# Fitting a nanobody to a charged helix and loop surface on a Flavobacteriales prolyl isomerase

This site asks a binder to solve two problems at once. One part is helical, with greasy leucines and a tryptophan set among acidic and basic side chains, so a binder must fill the hydrophobic patches without stranding the charges. The other part is mostly loop, where much of what is on offer is polar backbone, and a binder must match it with hydrogen bonds.

The target is a peptidyl-prolyl cis-trans isomerase from Flavobacteriales, possibly one domain of it. Enzymes of this class speed the cis-trans isomerization of peptide bonds that precede proline. The binder is a nanobody, a single antibody domain that makes contact mainly through three loops, CDR1 to CDR3. Nothing here was tested at the bench: the structures are modelled, and every effect on binding is a model's prediction.

Target sequence: MKKVILFTFAVFALMSCDQKVIQYPVSYSNDDFMKRSQERGKLLHQEELQWFDDYMKTSDLKFVKTSSGFWISNSGQRTASTANNGDYIEFEYQVTDLENNILYSFNDNKVQKIILGKADIVRGLQAGLQLIPEGETAKLLLPSFLAYGGYGDTQKIAPDSPIIMDVKVLKIKKH

Starting nanobody: QVQLQESGGGLVQAGGSLRLSCAASGNTSRIFSMGWYRQAPGKEREFVAAILRSGITSYADSVKGRFTISRDNAKNTVYLQMNSLKPEDTAVYYCASNSPSYWGQGTQVTVSS

Folding the sequences together gives this model.
């Protein structure tokens, strides 16, 4: 039986200082699936990074990479406050592709009025809004995992697509 | 600018196969991905399959194992091989690029029972 053989082999491997081990139920197909999924994710990430590098080379804006893994244009901050989860925020945004073709305009999206952290918006926008002072604008370069992910939006944004957002924060009301 | 032209649609019996083609022309060197969407009468358009320039593919759950997307970079053409077709696959199929975002005019696929 495969499970019995695998278990017995693992025990002997440990006694021989063979290092693998082990864990693993009949997870042969699970291990292969996870490895392929991780390799696919790395290739996608590398391709997205290359497109962002190309975009930033031709842009007049300076960008900073955030700890969340997206880039934001340098806003030239002053003393204006930024929003945190729980704050009320009003903002406008548009979505473009990597060649600045508008996919969803400011008018298409309209002014958004939300409680930050409680609205159904993509993760990159939720994080980016916390970095843009009231009254300021920024451009966000969002890898797909911080945008519409492996499903896209089923209309204009394909699966595994990086996007660009132009965001204007109009008003912040602290909680 | 990018122009997309679909071909290969038609009428086929359930269980049959079709191969769609999408030829891209214009400034195609910076296309990040190409793919297929479909829209059945009375339904919203839905994603079918996509392929990145690197060859990474993705599929809707409803077509996995039956449809295969591929590309010929020399011809700037993407193919959708559709096997084991079902009446539920009946739709207008649209080719789309992403970065830049363009759409073809669509090609009808009809699967009869």
């Amino acid at each position: 039986m495969k499970k019995v053989i695998l278990f017995t082999f693992a025990v002997f491997a440990l006694m021989s200082c063979d290092q693998k081990v082990i864990q693993y139920p009949v997870s042969y197909s699970n291990d292969d699936f996870m490895k392929r999924s991780q390799e696919r994710g790395k290739l996608l990430h590398q391709e997205e990074l290359q497109w962002f590098d190309d975009y930033m080379k031709t842009s007049d804006l300076k960008f900073v990479k955030t700890s969340s893994g997206f880039w934001i244009s340098n806003s030239g901050q002053r003393t204006a406050s930024t929003a945190n989860n729980g704050d009320y925020i009003e903002f406008e945004y548009q979505v473009t592709d990597l060649e600045n073709n508008i996919l969803y305009s400011f008018n298409d999206n309209k002014v958004q009025k939300i409680i930050l952290g409680k609205a159904d918006i993509v993760r990159g926008l939720q994080a980016g809004l916390q970095l843009i002072p009231e009254g300021e604008t920024a451009k966000l370069l969002l890898p797909s995992f911080l945008a519409y992910g492996g499903y896209g939006d089923t209309q204009k944004i394909a699966p595994d697509s990086p996007i660009i957002m132009d965001v204007k924060v109009l008003k912040i009301k602290k909680h | 600018q990018v122009q997309l032209q679909e071909s290969g649609g038609g009428l086929v019996q359930a269980g049959g196969s079709l191969r769609l083609s999408c030829a891209a022309s214009g400034n195609t060197s910076r296309i990040f991905s190409m793919g297929w969407y479909r829209q059945a009468p009375g339904k919203e358009r839905e994603f079918v399959a996509a392929i990145l320039r690197s060859g990474i593919t993705s599929y809707a759950d409803s077509v996995k194992g039956r449809f295969t997307i591929s590309r010929d970079n020399a011809k700037n053409t993407v193919y959708l091989q559709m096997n084991s077709l079902k009446p539920e696959d009946t739709a207008v199929y649209y080719c789309a690029s992403n970065s830049p975002s363009y759409w073809g005019q669509g090609t009808q696929v009809t699967v009869s029972s």

Residues are numbered sequentially along each chain. In the starting model, the binder's CDR2 lay along the target helices: I56 packed on R40, L43 and L44, L52 on E47, and S54 hydrogen-bonded to E47. CDR1 placed F32 near E47, E48, W51 and P162, while R30 packed on W51 and formed a salt bridge with E99. CDR3 met the loops and the strand residue D97. Each mutant was built on the working design, the best so far, and replaced it only when predicted to be better.

## I56->W

Replacing the binder's I56 with tryptophan gave a mutant that ranked lower than the working design, which was kept. I56 sat in CDR2 against target R40, L43 and L44. The model gave W56 no dependable placement, so its contacts cannot explain the result. Tryptophan is much larger than isoleucine, and may have been too bulky for this patch.

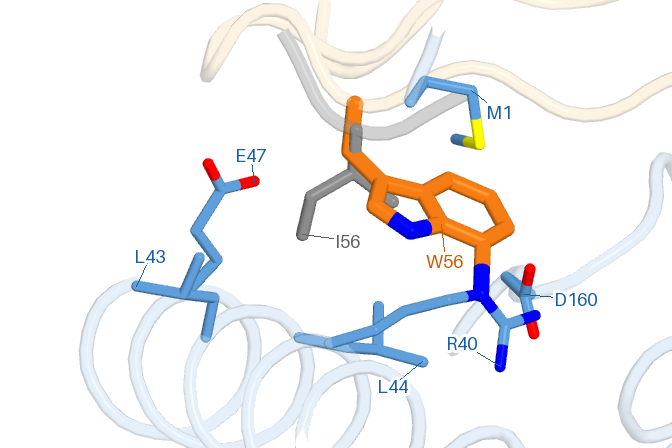
Close-up of I56->W, with the old side chain in gray, the new one in orange and target residues M1, R40, L43, L44, E47 and D160 in blue. Each close-up shows one of several predicted models, with close polar atoms joined by dashes; the text goes by what most predictions agree on, which may be fewer bonds.

## I56->T / S101->P

This pair of substitutions, in CDR2 and CDR3, came out far behind in the prediction, and the working design stayed in place. I56 had packed on target R40, L43 and L44; the backbone of S101 had hydrogen-bonded to target D97. Neither new residue was placed reliably. Threonine is smaller and more polar than isoleucine, and proline restricts the backbone, so either change could have hurt. The pair does not say which did.

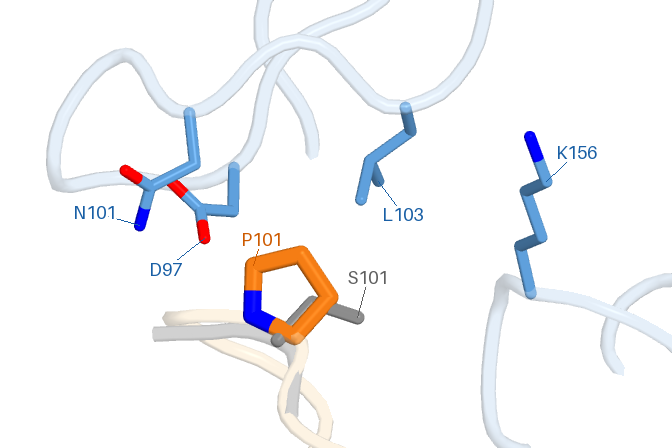
Close-up of S101->P, laid onto the earlier design's pose, with target residues D97, N101, L103 and K156.

## L52->F

With phenylalanine at CDR2 position 52, the mutant was inferior by the score and was not carried forward. The binder's L52 had packed on target E47. No trustworthy position emerged for F52, which leaves the cause open; one possibility is that the larger aromatic ring fitted less well than leucine.

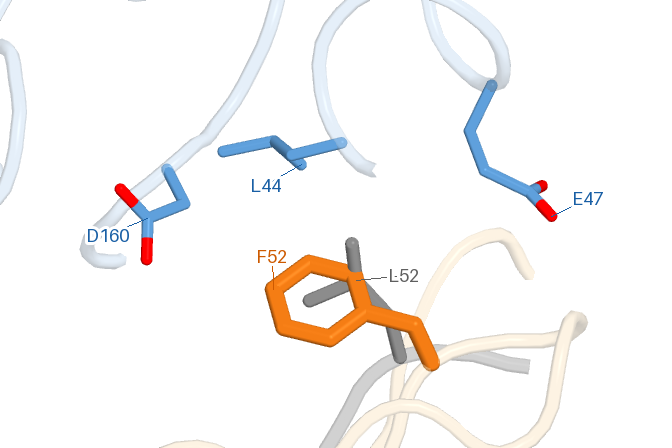
Close-up of L52->F beside target residues L44, E47 and D160.

## S33->D / S54->Q

Changing S33 in CDR1 and S54 in CDR2 together was expected to reduce affinity, so the working design was unchanged. S33 had made no steady contact with the target. S54 had hydrogen-bonded to target E47 through both its side chain and its backbone. The model could not settle either replacement. Glutamine's extra length may have disturbed the close fit at E47, but the added negative charge at D33 could equally have mattered.

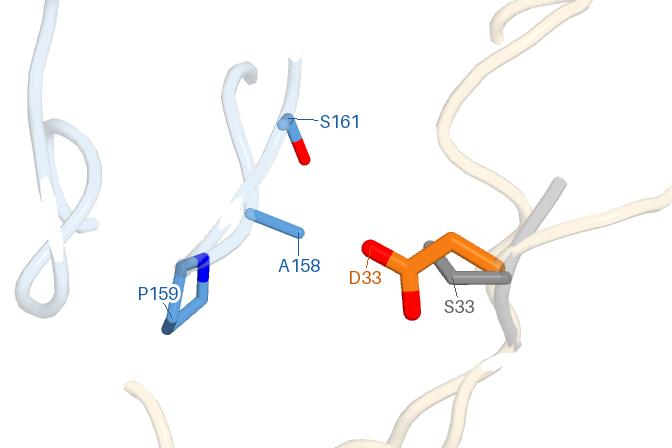
Close-up of S33->D, laid onto the earlier design's pose, near target residues A158, P159 and S161.

## F32->I / I56->N

The double mutant ranked far lower, and the working design was retained. F32 in CDR1 had packed on target E47, E48, W51 and P162, while I56 in CDR2 covered R40, L43 and L44. Both new side chains lacked a clear pose. The pair gave up an aromatic ring at one site and a hydrophobic side chain at the other, a plausible source of the predicted loss, though the two effects cannot be separated.

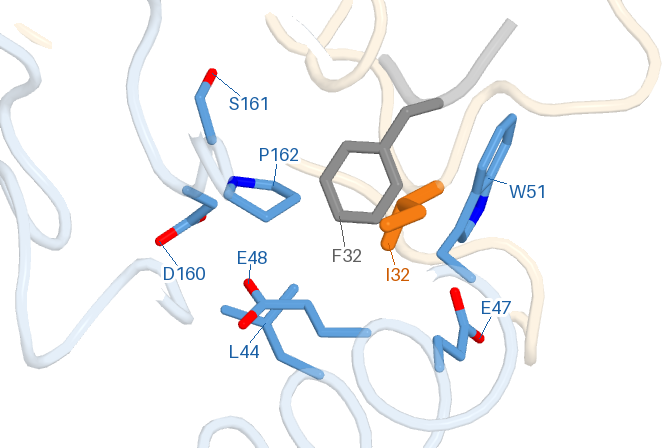
Close-up of F32->I with target residues L44, E47, E48, W51, D160, S161 and P162.

## T57->S / P100->V

These substitutions in CDR2 and CDR3 produced a mutant that ranked higher and became the working design. S57 kept the backbone hydrogen bond to target R40 that T57 had made. P100 had packed on target E99; V100 instead packed on K156 and paired with it backbone to backbone.

The whole pose also shifted. The binder's R30 moved from packing on W51 to packing on E99, R53 gained a backbone hydrogen bond to E47, and the S99 side chain switched its hydrogen bond from the backbone of L98 to that of A158. N98 lost its hydrogen bond to S161. The new backbone pairing at K156 may have helped, but the two substitutions were not tested apart.

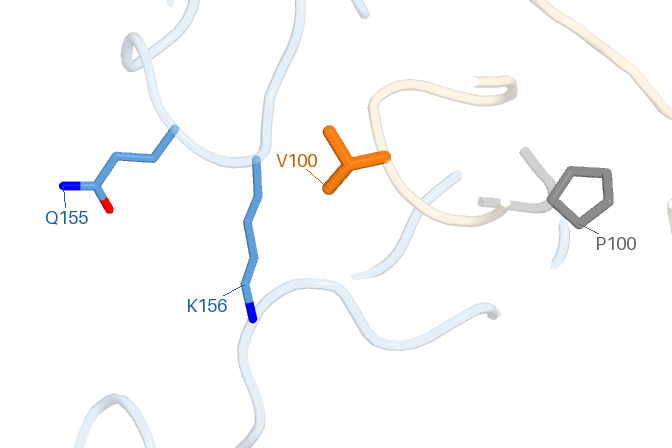
Close-up of P100->V, with the old binder laid onto the new pose, beside target residues Q155 and K156.

## F32->H / L52->F

On this new background, the mutant came out far behind in the prediction and was set aside. F32 now packed on target W51 and P162, and L52 still packed on E47. Neither H32 nor F52 was confidently positioned. Histidine is more polar than phenylalanine and may have suited the W51 and P162 surface less well, but the simultaneous change at L52 clouds that reading.

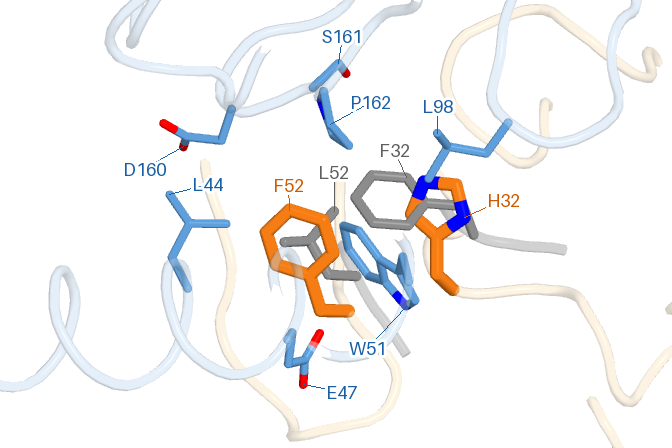
Close-up of F32->H and L52->F with target residues L44, E47, W51, L98, D160, S161 and P162.

## R30->N / S99->R

A large predicted loss followed from this pair, in CDR1 and CDR3, and the working design stood. The binder's R30 had packed on target E99 and held a salt bridge with it. S99 had packed on I157 and hydrogen-bonded to the backbone of A158. The replacements had no well-defined pose. Asparagine carries no charge with which to answer E99, which may account for part of the loss; the much larger R99 may account for the rest.

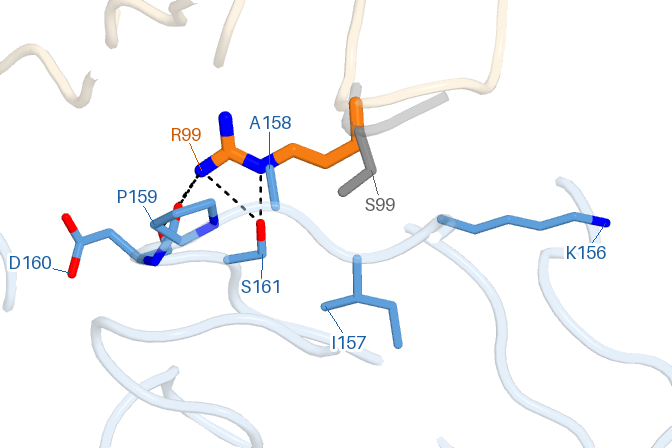
Close-up of S99->R near target residues K156, I157, A158, P159, D160 and S161.

## S54->N

This single substitution in CDR2 ranked lower, so S54 was kept. Here the model did show the change: S54 had hydrogen-bonded to target E47, whereas N54 only packed against it. Two neighboring binder contacts with E47 also disappeared, the packing of L52 and the backbone hydrogen bond of R53. Asparagine is larger than serine, and that extra size may have upset the local fit.

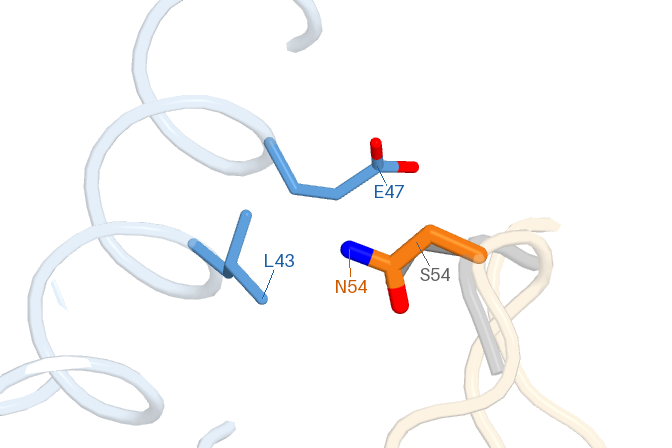
Close-up of S54->N beside target residues L43 and E47.

## I56->E / S58->K

Putting two charged residues into CDR2 was expected to reduce affinity strongly, and the mutant was dropped. I56 had packed on target R40, L43 and L44. S58 had hydrogen-bonded to R40 and D160 and packed on P159. Neither charged side chain had a settled place in the model. A charge at position 56 may sit poorly against the leucines, even with R40 nearby, and K58 brought a second positive charge close to R40. The separate contributions are unknown.

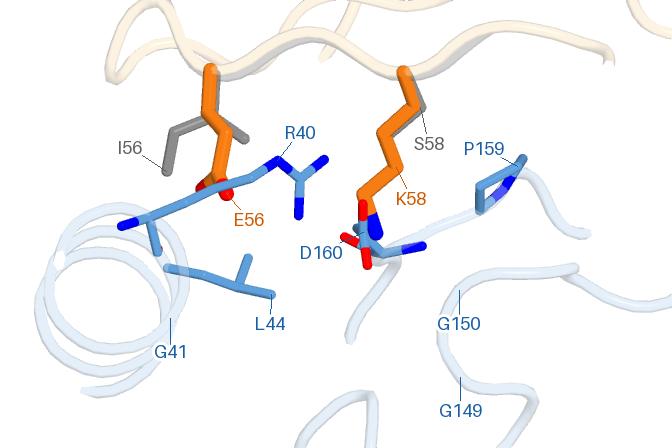
Close-up of I56->E and S58->K, laid onto the earlier design's pose, with target residues R40, G41, L44, G149, G150, P159 and D160.

## R30->Y / S101->G

The mutant was far inferior by the score, leaving the working design as it was. R30 had its salt bridge and packing with target E99; S101 hydrogen-bonded to D97 and packed on N101. The model was unsure of both new residues. Tyrosine removed the positive charge facing E99, and glycine has no side chain to replace serine's, so each could have contributed to the loss.

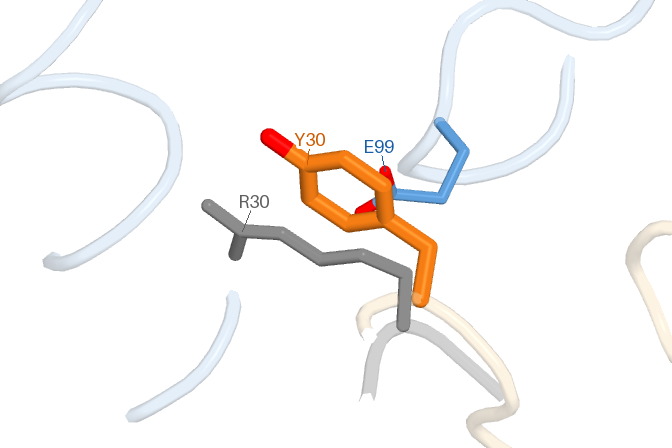
Close-up of R30->Y, laid onto the earlier design's pose, near target residue E99.

## L52->R / S101->F

This combination ranked far lower and was not adopted. L52 had packed on target E47, and S101 had hydrogen-bonded to D97 and packed on N101. No firm pose was available for R52 or F101. Phenylalanine cannot hydrogen-bond through its side chain as serine can, which may have cost the contact with D97, but the pair gives no way to isolate that effect.

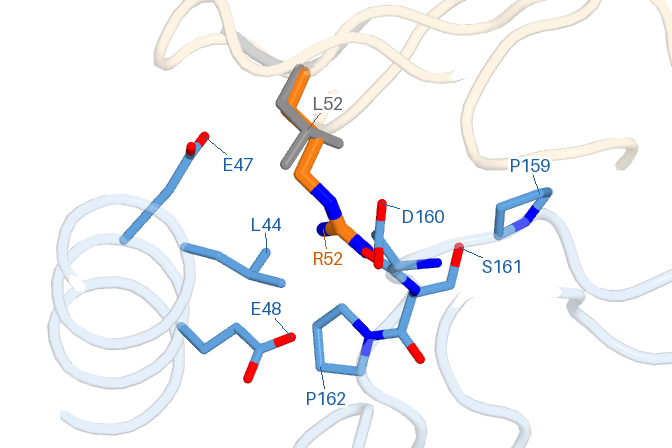
Close-up of L52->R, laid onto the earlier design's pose, with target residues L44, E47, E48, P159, D160, S161 and P162.

## R53->K / S101->R

With both substitutions in place, the mutant fell far behind in the prediction; the working design did not change. The backbone of R53 had hydrogen-bonded to target E47 while its side chain packed on W51. S101 had met D97 and N101. The modelled positions of K53 and R101 were too uncertain to interpret. Arginine could in principle attract D97, so charge alone does not explain the loss; its bulk in place of a small serine may have been the difficulty.

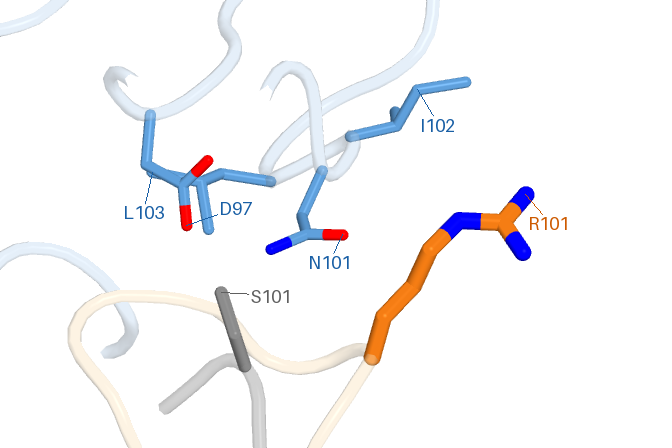
Close-up of S101->R beside target residues D97, N101, I102 and L103.

## L52->R / S99->L

The mutant was predicted to bind less well and was discarded, although R52 made plenty of contacts. It formed salt bridges with target E47 and E48, packed on L44 and E47, and hydrogen-bonded to the backbone of D160. Against this, R53 lost its contacts with E47 and W51. L99 packed on E99 in place of serine's contacts with I157 and the backbone of A158, while V100 gained packing on L103. Leucine's side chain cannot replace serine's hydrogen bond, which may have offset some of the gains.

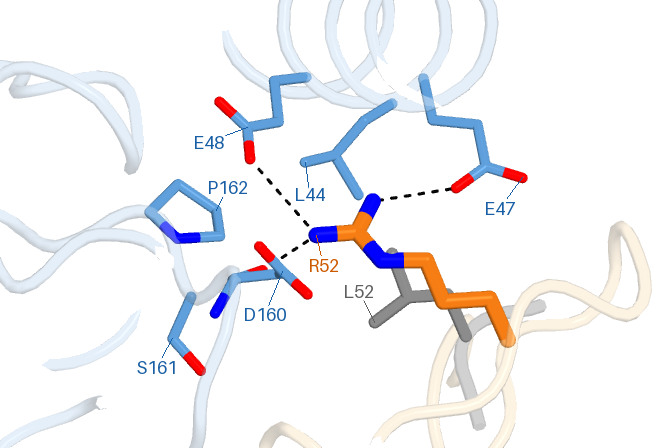
Close-up of L52->R with target residues L44, E47, E48, D160, S161 and P162.

## V100->T

This single CDR3 substitution ranked far higher and became the working design. T100 kept V100's packing on target K156 and the backbone-to-backbone pairing with it, and its side chain added a hydrogen bond to the K156 backbone. Nearby, the binder's S99 gained packing on A158 and Y102 on N101. Threonine is close to valine in size but carries a hydroxyl group, and that added polarity is the likeliest reason for the predicted gain.

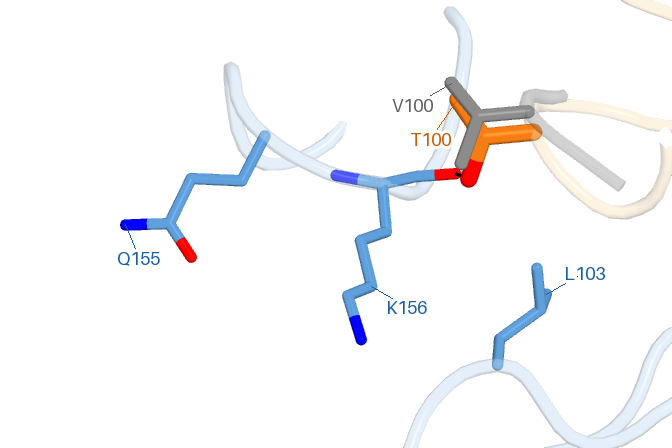
Close-up of V100->T near target residues L103, Q155 and K156.

## F32->W / Y102->W

Tryptophan at both positions left the mutant behind in the prediction, and the working design was kept. F32 had packed on target W51 and L98; W32 packed on W51, S161 and P162. Y102 had packed on and hydrogen-bonded to N101, while W102 only packed there. The lost hydrogen bond may have counted against the mutant, but the larger ring at position 32 could also have played a part.

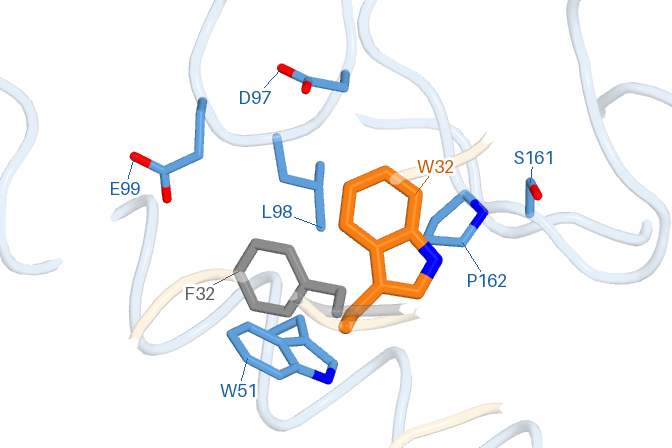
Close-up of F32->W with target residues W51, D97, L98, E99, S161 and P162.

## S33->N / S58->N

Two asparagines, one in CDR1 and one in CDR2, gave a mutant that was superior by the score and became the working design. S33 had made no steady target contact, whereas N33 hydrogen-bonded to target S161. N58 preserved what S58 had done: hydrogen bonds to R40 and D160, and packing on P159. The binder's S54 also gained packing on L43. Asparagine's longer polar side chain may have let position 33 engage S161, though the pair does not show how much each substitution contributed.

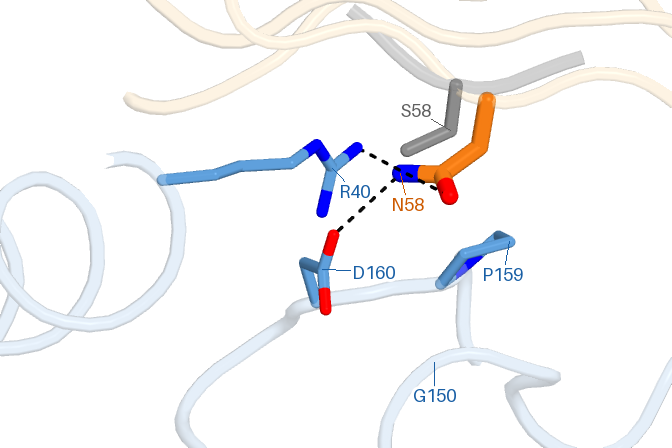
Close-up of S58->N beside target residues R40, G150, P159 and D160.

## L52->R / T100->P

This mutant ranked far lower and was rejected. R52 again gained salt bridges with target E47 and E48, along with packing on L44, E47, W51 and D160 and a hydrogen bond to the D160 backbone. P100, however, lost every contact T100 had made with K156 and packed on E99 instead. Other binder contacts went too: R53 with E47, S54 with L43, and N98 with D97. Proline has no side-chain hydroxyl and is poorly suited to backbone pairing, which may explain the loss at K156.

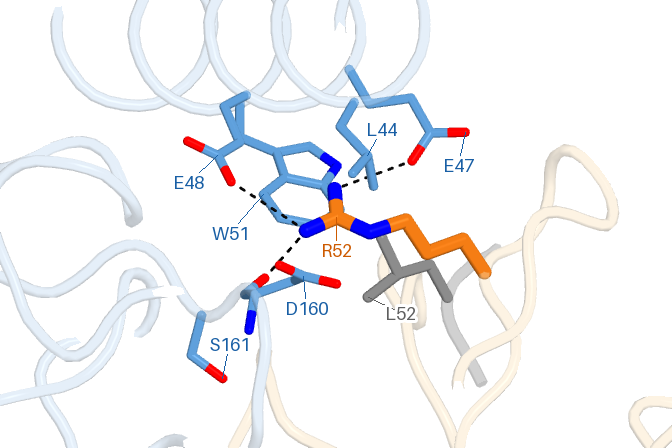
Close-up of L52->R with target residues L44, E47, E48, W51, D160 and S161.

## The best design

The best design overall was the one carrying S33->N, T57->S, S58->N and P100->T relative to the start. It ranked far higher than the starting nanobody, and its predicted interface was confident.

Final nanobody: QVQLQESGGGLVQAGGSLRLSCAASGNTSRIFNMGWYRQAPGKEREFVAAILRSGISNYADSVKGRFTISRDNAKNTVYLQMNSLKPEDTAVYYCASNSTSYWGQGTQVTVSS

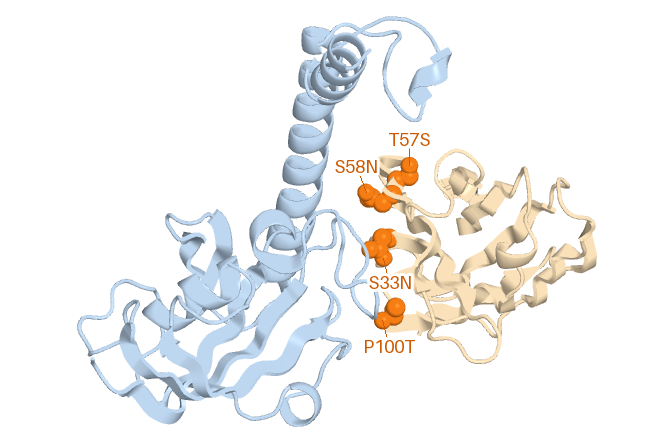
The whole final complex, with the target in pale blue, the binder in pale orange and the side chains that differ from the start as orange spheres.

## What this target wants from a binder

The clearest lesson is at CDR3 position 100. The predictions favor a residue that pairs with the K156 backbone and adds a side-chain hydrogen bond there. Threonine did both, and its advantage over valine was shown in isolation. Proline lacked these contacts in both backgrounds where it was modelled.

Along the helices, they favor isoleucine at 56, against R40, L43 and L44. Tryptophan failed there on its own; threonine, asparagine and glutamate failed only in company. Leucine is favored at 52: phenylalanine alone ranked lower, and arginine trailed in every pairing despite its salt bridges. Small serine suits position 54 beside E47, where asparagine alone was worse.

Other preferences are less certain, because the substitutions were paired. Phenylalanine at 32 suits the surface around W51 and P162, a positive arginine at 30 answers E99, and small, polar serines at 99 and 101 suit the loops and D97. Asparagine is favored at 33, near S161, and at 58, near R40 and D160, but only as a pair.

What to avoid, on these predictions, is bulk or charge at position 56, the loss of R30's charge, and trading a well-fitted contact for new salt bridges on the assumption that more charge pairing means tighter binding.